The target is the sulfurtransferase complex subunit TusB from Methanomassiliicoccales.

Target sequence: MRSKLFIMLKSPHEFTGYDLVRSMGEGAPSAALLFEDAVLFAANAKKGKEIGSVVKDVYVIKDDWEARGLPLAMPGFKIVDYSEAVDLIMERFEQTITV

Starting nanobody, numbered sequentially along the chain: QVQLAESGGGLVQAGGSLRLSCAASGRNVKLLALGWFRQAPGKERDFVAGILLMVDRLYYADSVKGRFTITRDNYKNTLYLQMDSLKPEDTAVYYCKGLYKPGGSYINNKVWGQGTLVTVSS

All structures and binding effects here are computed, and would need experiments to confirm them.

## Mutant 1: positions 54 and 106

The binder takes phenylalanine in place of Met54 in CDR2 and histidine in place of Tyr106 in CDR3. The pair is predicted to improve binding and becomes the baseline. Met54 packs only against target Ile7, whereas Phe54 also reaches Leu9, Phe35 and Ile89. His106 keeps the tyrosine's contact with target Leu20 and adds Met24. Fuller coverage of hydrophobic surface probably helps, though neither swap is tested alone.

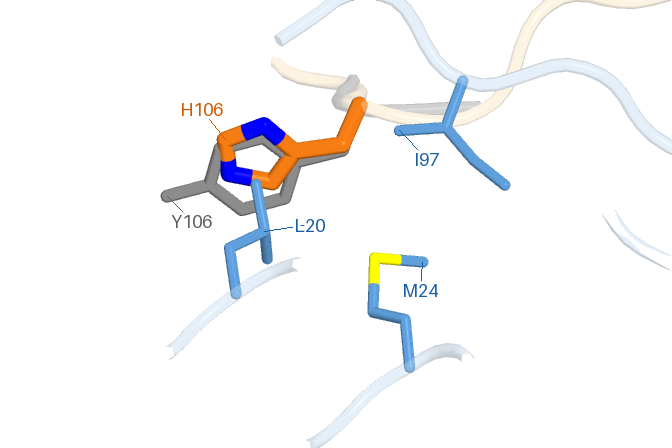
Histidine in place of Tyr106 near target Leu20, Met24 and Ile97, with the old side chain gray, the new one orange and target residues blue. These views use one predicted model apiece and draw its polar contacts as dashes; the discussion ignores those that don't recur across predictions.

## Mutant 2: positions 55 and 99

Proline goes in place of Val55 in CDR2, and phenylalanine in place of Leu99 in CDR3. This is predicted to impair binding severely, so the baseline stands. Val55 lies against target Phe35 and Glu36, and Leu99 against Met90, but the mutant has no reliable placement. Proline may distort the loop, or the ring may crowd the interface.

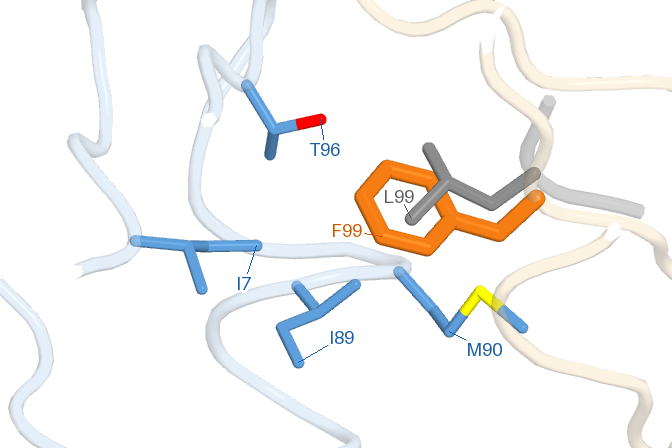
Phenylalanine in place of Leu99, with target Ile7, Ile89, Met90 and Thr96.

## Mutant 3: positions 101 and 106

With arginine in place of Lys101 and phenylalanine in place of His106, both in CDR3, predicted binding is essentially unchanged. Arg101 hydrogen-bonds to target Thr98, where lysine has no lasting contact. Phe106 keeps target Leu20, loses Met24 and forms a backbone hydrogen bond with Thr98. Gains and losses may cancel, and neither swap is kept.

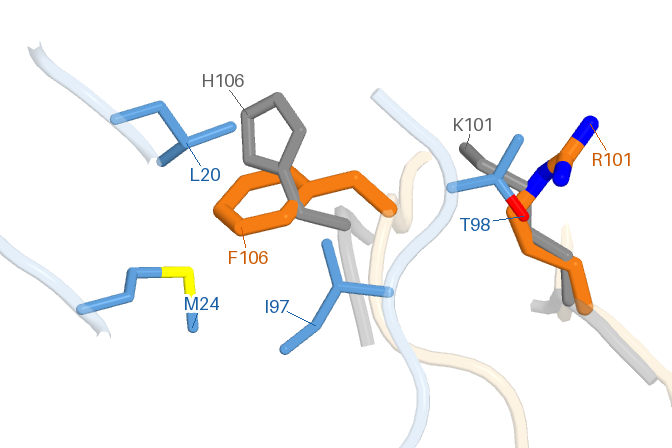
Phenylalanine in place of His106 and arginine in place of Lys101, with target Leu20, Met24 and Thr98.

## Mutant 4: positions 52 and 97

This mutant has valine in place of Leu52 in CDR2 and serine in place of Lys97 in CDR3. It is predicted to impair binding greatly and is dropped. Leu52 packs against target Phe35, Tyr82, Val86 and Ile89, a patch the shorter valine no longer holds. Serine gives up the lysine's hydrogen bond to the target's Met90 backbone and its salt bridge with Glu91. Framework Arg45 picks up that bridge, apparently without making up the loss.

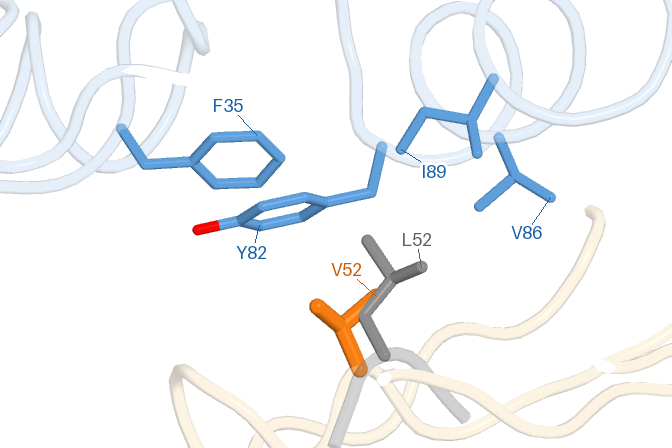
Valine in place of Leu52, with target Phe35, Tyr82, Val86 and Ile89.

## Mutant 5: positions 52 and 107

Arginine in place of Leu52, with leucine in place of Ile107 in CDR3, is predicted to impair binding sharply. The baseline stays. No trustworthy complex emerges, so the cause is uncertain. A charge probably suits Leu52's hydrophobic patch poorly, and leucine's different branching may disturb the packing Ile107 makes with target Met24 and Gln95.

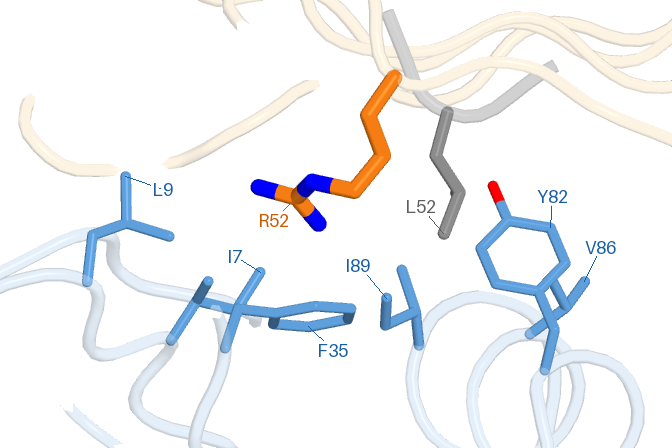
Arginine in place of Leu52, with target Phe35, Tyr82, Val86 and Ile89.

## Mutant 6: positions 54, 99 and 106

The swaps are methionine in place of Phe54, isoleucine in place of Leu99 and tryptophan in place of His106. Together they are predicted to impair binding heavily, and none is retained. Met54 again reaches only target Ile7, and Trp106 keeps Leu20 but loses Met24. Ile99 adds target Ile89 to its Met90 contact. The pattern supports a role for the Phe54 ring without isolating it.

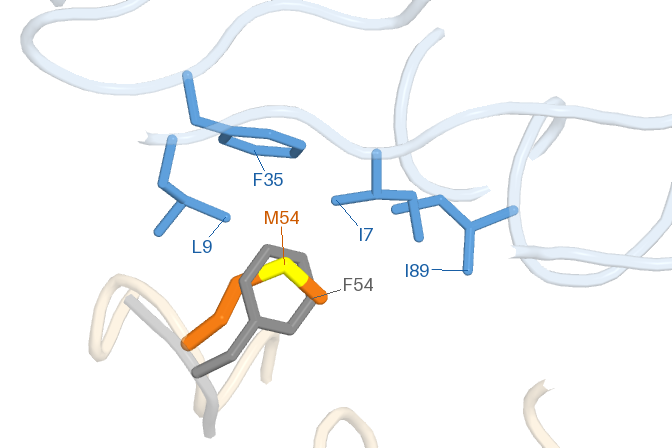
Methionine in place of Phe54, with target Ile7, Leu9, Phe35 and Ile89.

## Mutant 7: positions 97 and 108

CDR3 receives isoleucine in place of Lys97 and phenylalanine in place of Asn108. The swaps are predicted to impair binding substantially and are discarded. Ile97 still packs on target Met90 but loses the lysine's polar bonds. Phe108 keeps the backbone pairing with target Thr96 and touches Ile7, but sacrifices the asparagine's side-chain hydrogen bonds to Thr96 and Thr98. Binder Leu52 also loses some packing. Added hydrophobic contact seems a poor substitute for these bonds.

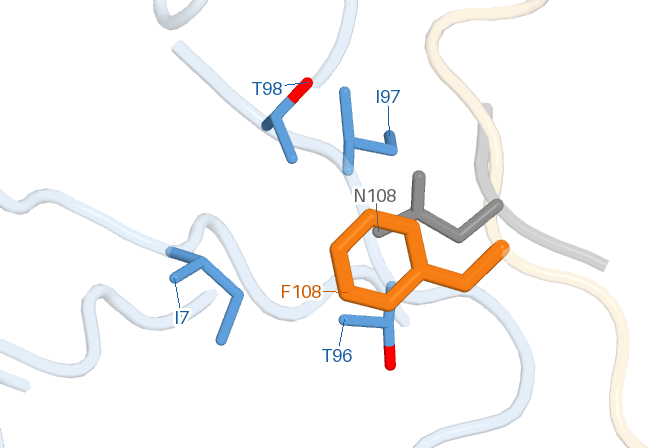
Phenylalanine in place of Asn108, with target Ile7, Thr96, Ile97 and Thr98.

## Mutant 8: positions 52, 99 and 108

Here the binder has tyrosine in place of Leu52, tryptophan in place of Leu99 and lysine in place of Asn108. Predicted binding is badly impaired, leaving the baseline as it is. The mutant cannot be positioned with confidence. Larger rings may overfill the leucine sites, and lysine may miss the target threonines that Asn108 bonds to.

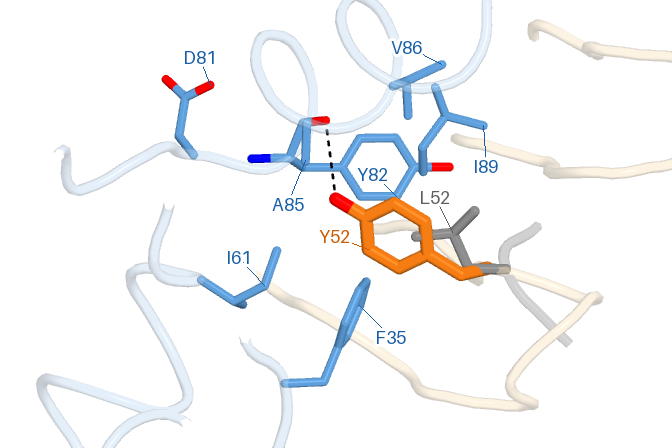
Tyrosine in place of Leu52, with target Phe35, Tyr82, Val86 and Ile89.

## Mutant 9: positions 53, 102 and 110

CDR2 takes isoleucine in place of Leu53, while CDR3 takes tyrosine in place of Pro102 and tyrosine in place of Lys110. The combination is predicted to improve binding and becomes the new baseline.

Binder positions 53 and 102 have no persistent target contact before or after. Tyr110 keeps the lysine's hydrogen bond to the target's Ile89 backbone and its packing on Met90, loses the bond to Phe93, and adds packing on Ile89. Binder His106 gains hydrogen bonds to the target's Thr98 backbone, while Lys97 loses its salt bridge and Leu99 its Met90 contact. A ring that both packs and donates a hydrogen bond plausibly helps, but the other swaps could contribute by shaping the loops.

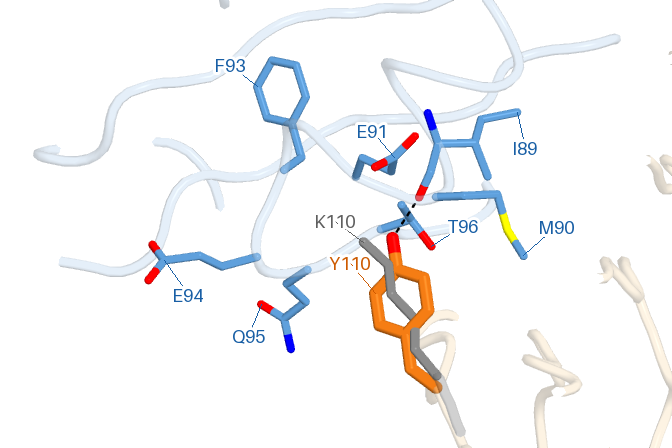
Tyrosine in place of Lys110, with target Ile89, Met90 and Phe93.

## Mutant 10: positions 97, 99 and 108

Leucine in place of Lys97, phenylalanine in place of Leu99 and tyrosine in place of Asn108 are predicted to impair binding greatly. None is carried forward. Without a dependable pose, the explanation is tentative. Leucine cannot donate the lysine's hydrogen bond to target Met90, and tyrosine is unlikely to reproduce the asparagine's bonds. Leu99 now only grazes target Ile89 and Thr96, yet may leave no room for a ring.

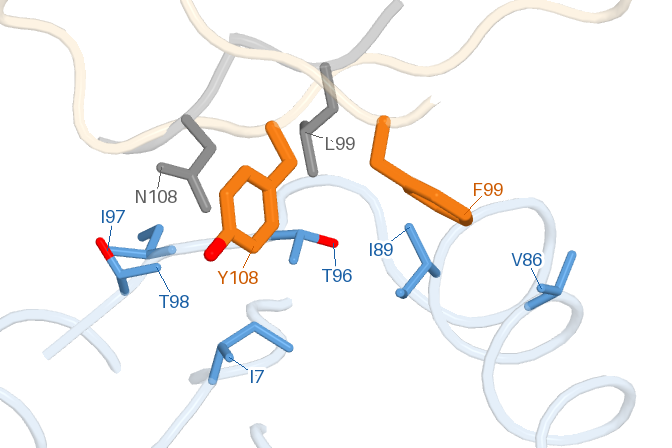
Tyrosine in place of Asn108 and phenylalanine in place of Leu99, with target Ile89, Thr96 and Thr98.

## Mutant 11: positions 59 and 106

This mutant carries serine in place of Tyr59 in CDR2 and proline in place of His106. It is predicted to leave binding about the same, and the baseline holds. Ser59 keeps target Val86 but loses the tyrosine's hydrogen bond and packing with Ser83. Pro106 retains target Leu20 and the backbone pairing with Thr98, though not the histidine's side-chain bond. Both positions seem tolerant, unless opposing effects cancel.

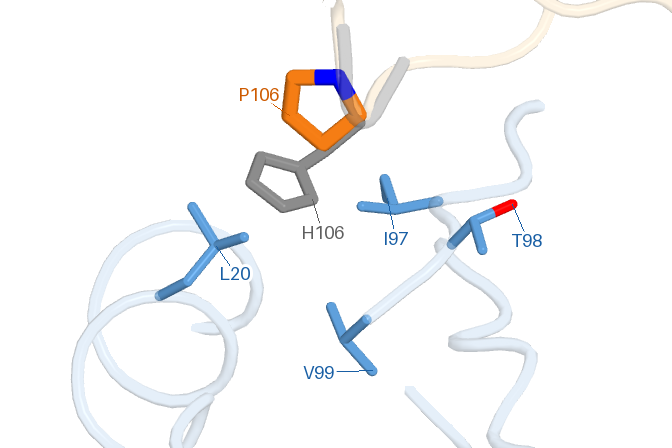
Proline in place of His106, with target Leu20, Ile97, Thr98 and Val99.

## Mutant 12: positions 107 and 110

With serine in place of Ile107 and methionine in place of Tyr110, the binder is predicted to bind far more weakly, and both swaps are set aside. Ser107 only brushes target Met24, against which isoleucine packs. Met110 sits loosely by target Ile89 and Met90 and lacks the hydroxyl that bonds to the Ile89 backbone. Two footholds of CDR3 appear to loosen at once.

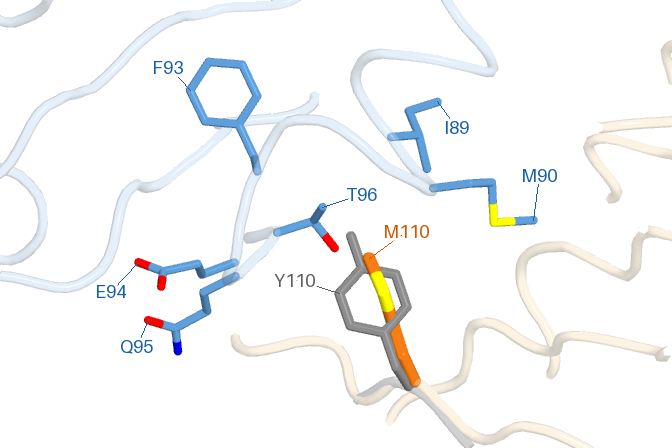
Methionine in place of Tyr110, with target Ile89, Met90, Phe93 and Thr96.

## Mutant 13: positions 55 and 99

The binder gets arginine in place of Val55 and tyrosine in place of Leu99. These are predicted to impair binding severely and are not kept. Arginine might pair with target Glu36, which Val55 touches, but no credible binding mode appears. Each mutant so far with a ring at binder position 99 behaves this way, suggesting crowding, though other swaps always accompany it.

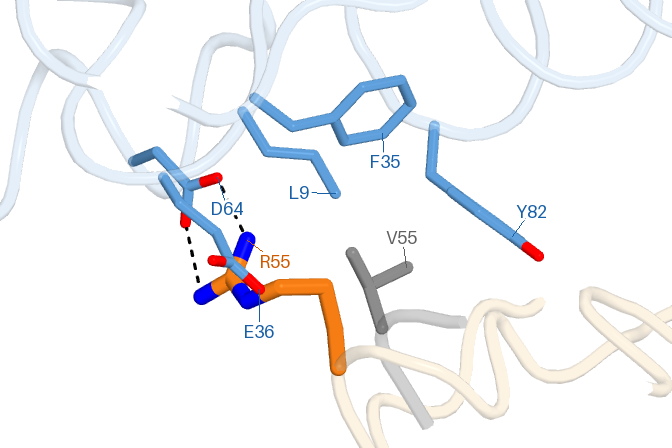
Arginine in place of Val55, with target Phe35, Glu36 and Asp64.

## Mutant 14: positions 32 and 99

Lysine goes in place of Leu32 in CDR1, and glycine in place of Leu99. A large impairment of binding is predicted, so the baseline remains. The nanobody settles into a different pose. Leu32 only skims target Thr98, whereas Lys32 packs on Met90 and hydrogen-bonds to Thr96. Gly99 hardly meets the target. Despite their light contacts, the leucines may support the original arrangement of the loops.

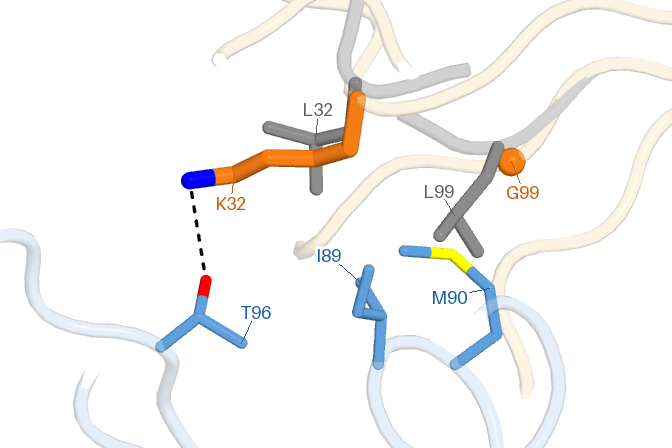
Lysine in place of Leu32 and glycine in place of Leu99 near target Ile89, Met90 and Thr96, with the old binder overlaid on the new pose.

## Mutant 15: positions 52, 57 and 97

The swaps are isoleucine in place of Leu52, lysine in place of Arg57 in CDR2, and arginine in place of Lys97. They are predicted to impair binding greatly and are dropped. Lys57 still packs on target Tyr82, and Arg97 preserves the lysine's contacts with Met90. However, Ile52 and neighboring Phe54 both lose target Ile89. Leucine's exact shape may matter, though so modest a change in contacts does not fully explain the drop.

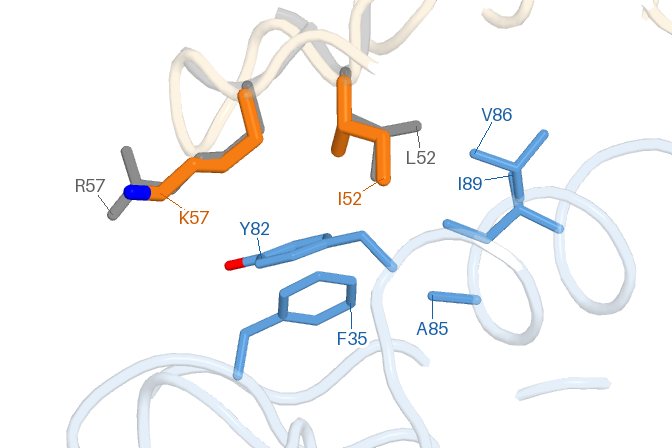
Isoleucine in place of Leu52 and lysine in place of Arg57, with target Phe35, Tyr82, Val86 and Ile89.

## Mutant 16: positions 54, 107 and 108

Valine in place of Phe54, threonine in place of Ile107 and serine in place of Asn108 are predicted to impair binding sharply. The baseline is unchanged. The mutant's placement is unreliable, but every swap shrinks a contacting side chain. That plausibly uncovers the patch around target Ile7, loosens packing on Met24 and strains the bonds to Thr96 and Thr98.

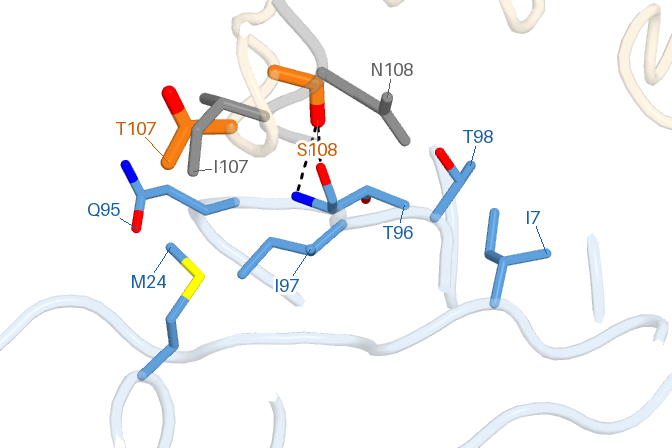
Serine in place of Asn108 and threonine in place of Ile107, with target Met24, Thr96 and Thr98.

## Mutant 17: positions 32, 33 and 110

CDR1 takes glutamine in place of Leu32 and glycine in place of Ala33, alongside tryptophan in place of Tyr110. The set is predicted to impair binding heavily and is discarded. Gln32 stays marginal at target Thr98, and Gly33 loses a faint Met90 contact. Trp110 abandons the tyrosine's hydrogen bond and packing, merely grazing target Glu94, perhaps because it is too bulky. Binder Arg57 gains salt bridges with target Glu36 and Asp64, but other CDR2 residues lose packing.

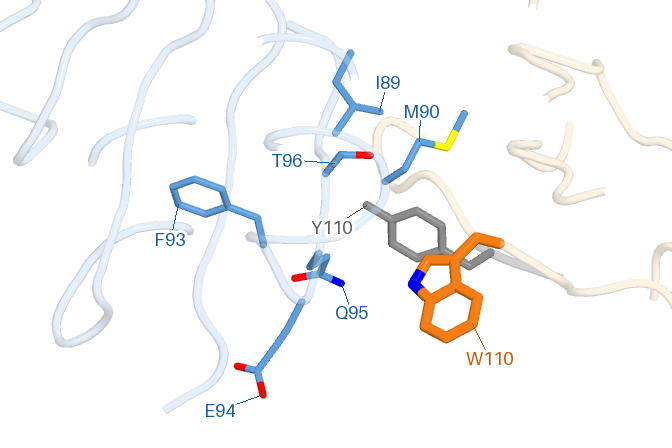
Tryptophan in place of Tyr110, with target Ile89, Met90 and Glu94.

## What the target wants

The best design is mutant 9, which carries Ile53, Phe54, Tyr102, His106 and Tyr110. It is predicted to bind far better than the starting nanobody, with a confidently modelled interface.

Final sequence: QVQLAESGGGLVQAGGSLRLSCAASGRNVKLLALGWFRQAPGKERDFVAGILIFVDRLYYADSVKGRFTITRDNYKNTLYLQMDSLKPEDTAVYYCKGLYKYGGSHINNYVWGQGTLVTVSS

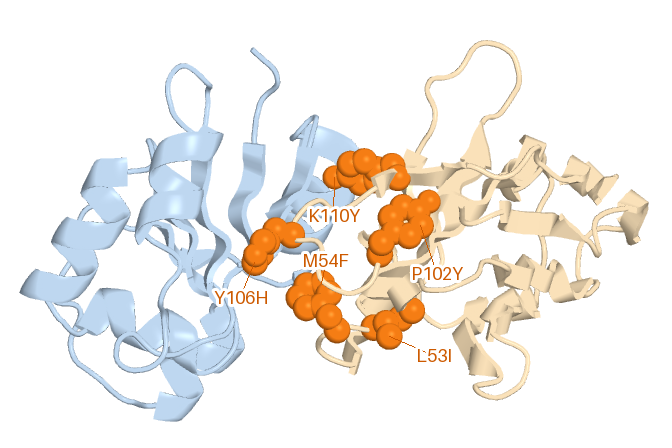
The final complex, with the target pale blue, the binder pale orange and side chains that differ from the start as orange spheres.

Because the swaps come in groups, preferences at single positions are inferences. In CDR2, the predictions favor leucine at 52 and phenylalanine at 54 to cover the hydrophobic patch of target Ile7, Leu9, Phe35, Tyr82, Val86 and Ile89. Binder Val55 and Arg57 line that patch, and framework Phe37 and Phe47 pack on target Met90 and Val86.

In CDR3, they favor hydrogen-bond donors with the right reach: Lys97 for the target's Met90 backbone, Tyr110 for its Ile89 backbone, and Asn108 for Thr96 and Thr98. Binder Ile107 supplies hydrophobic packing on target Met24. Binder positions 59, 101 and 106 look more forgiving.

The predictions disfavor replacing binder Leu52, even with close relatives, putting a ring at 99, shrinking 54 or 107, and trading the donors at 97, 108 or 110 for hydrophobic bulk. Close packing and well-placed hydrogen bonds appear to count for more than added salt bridges.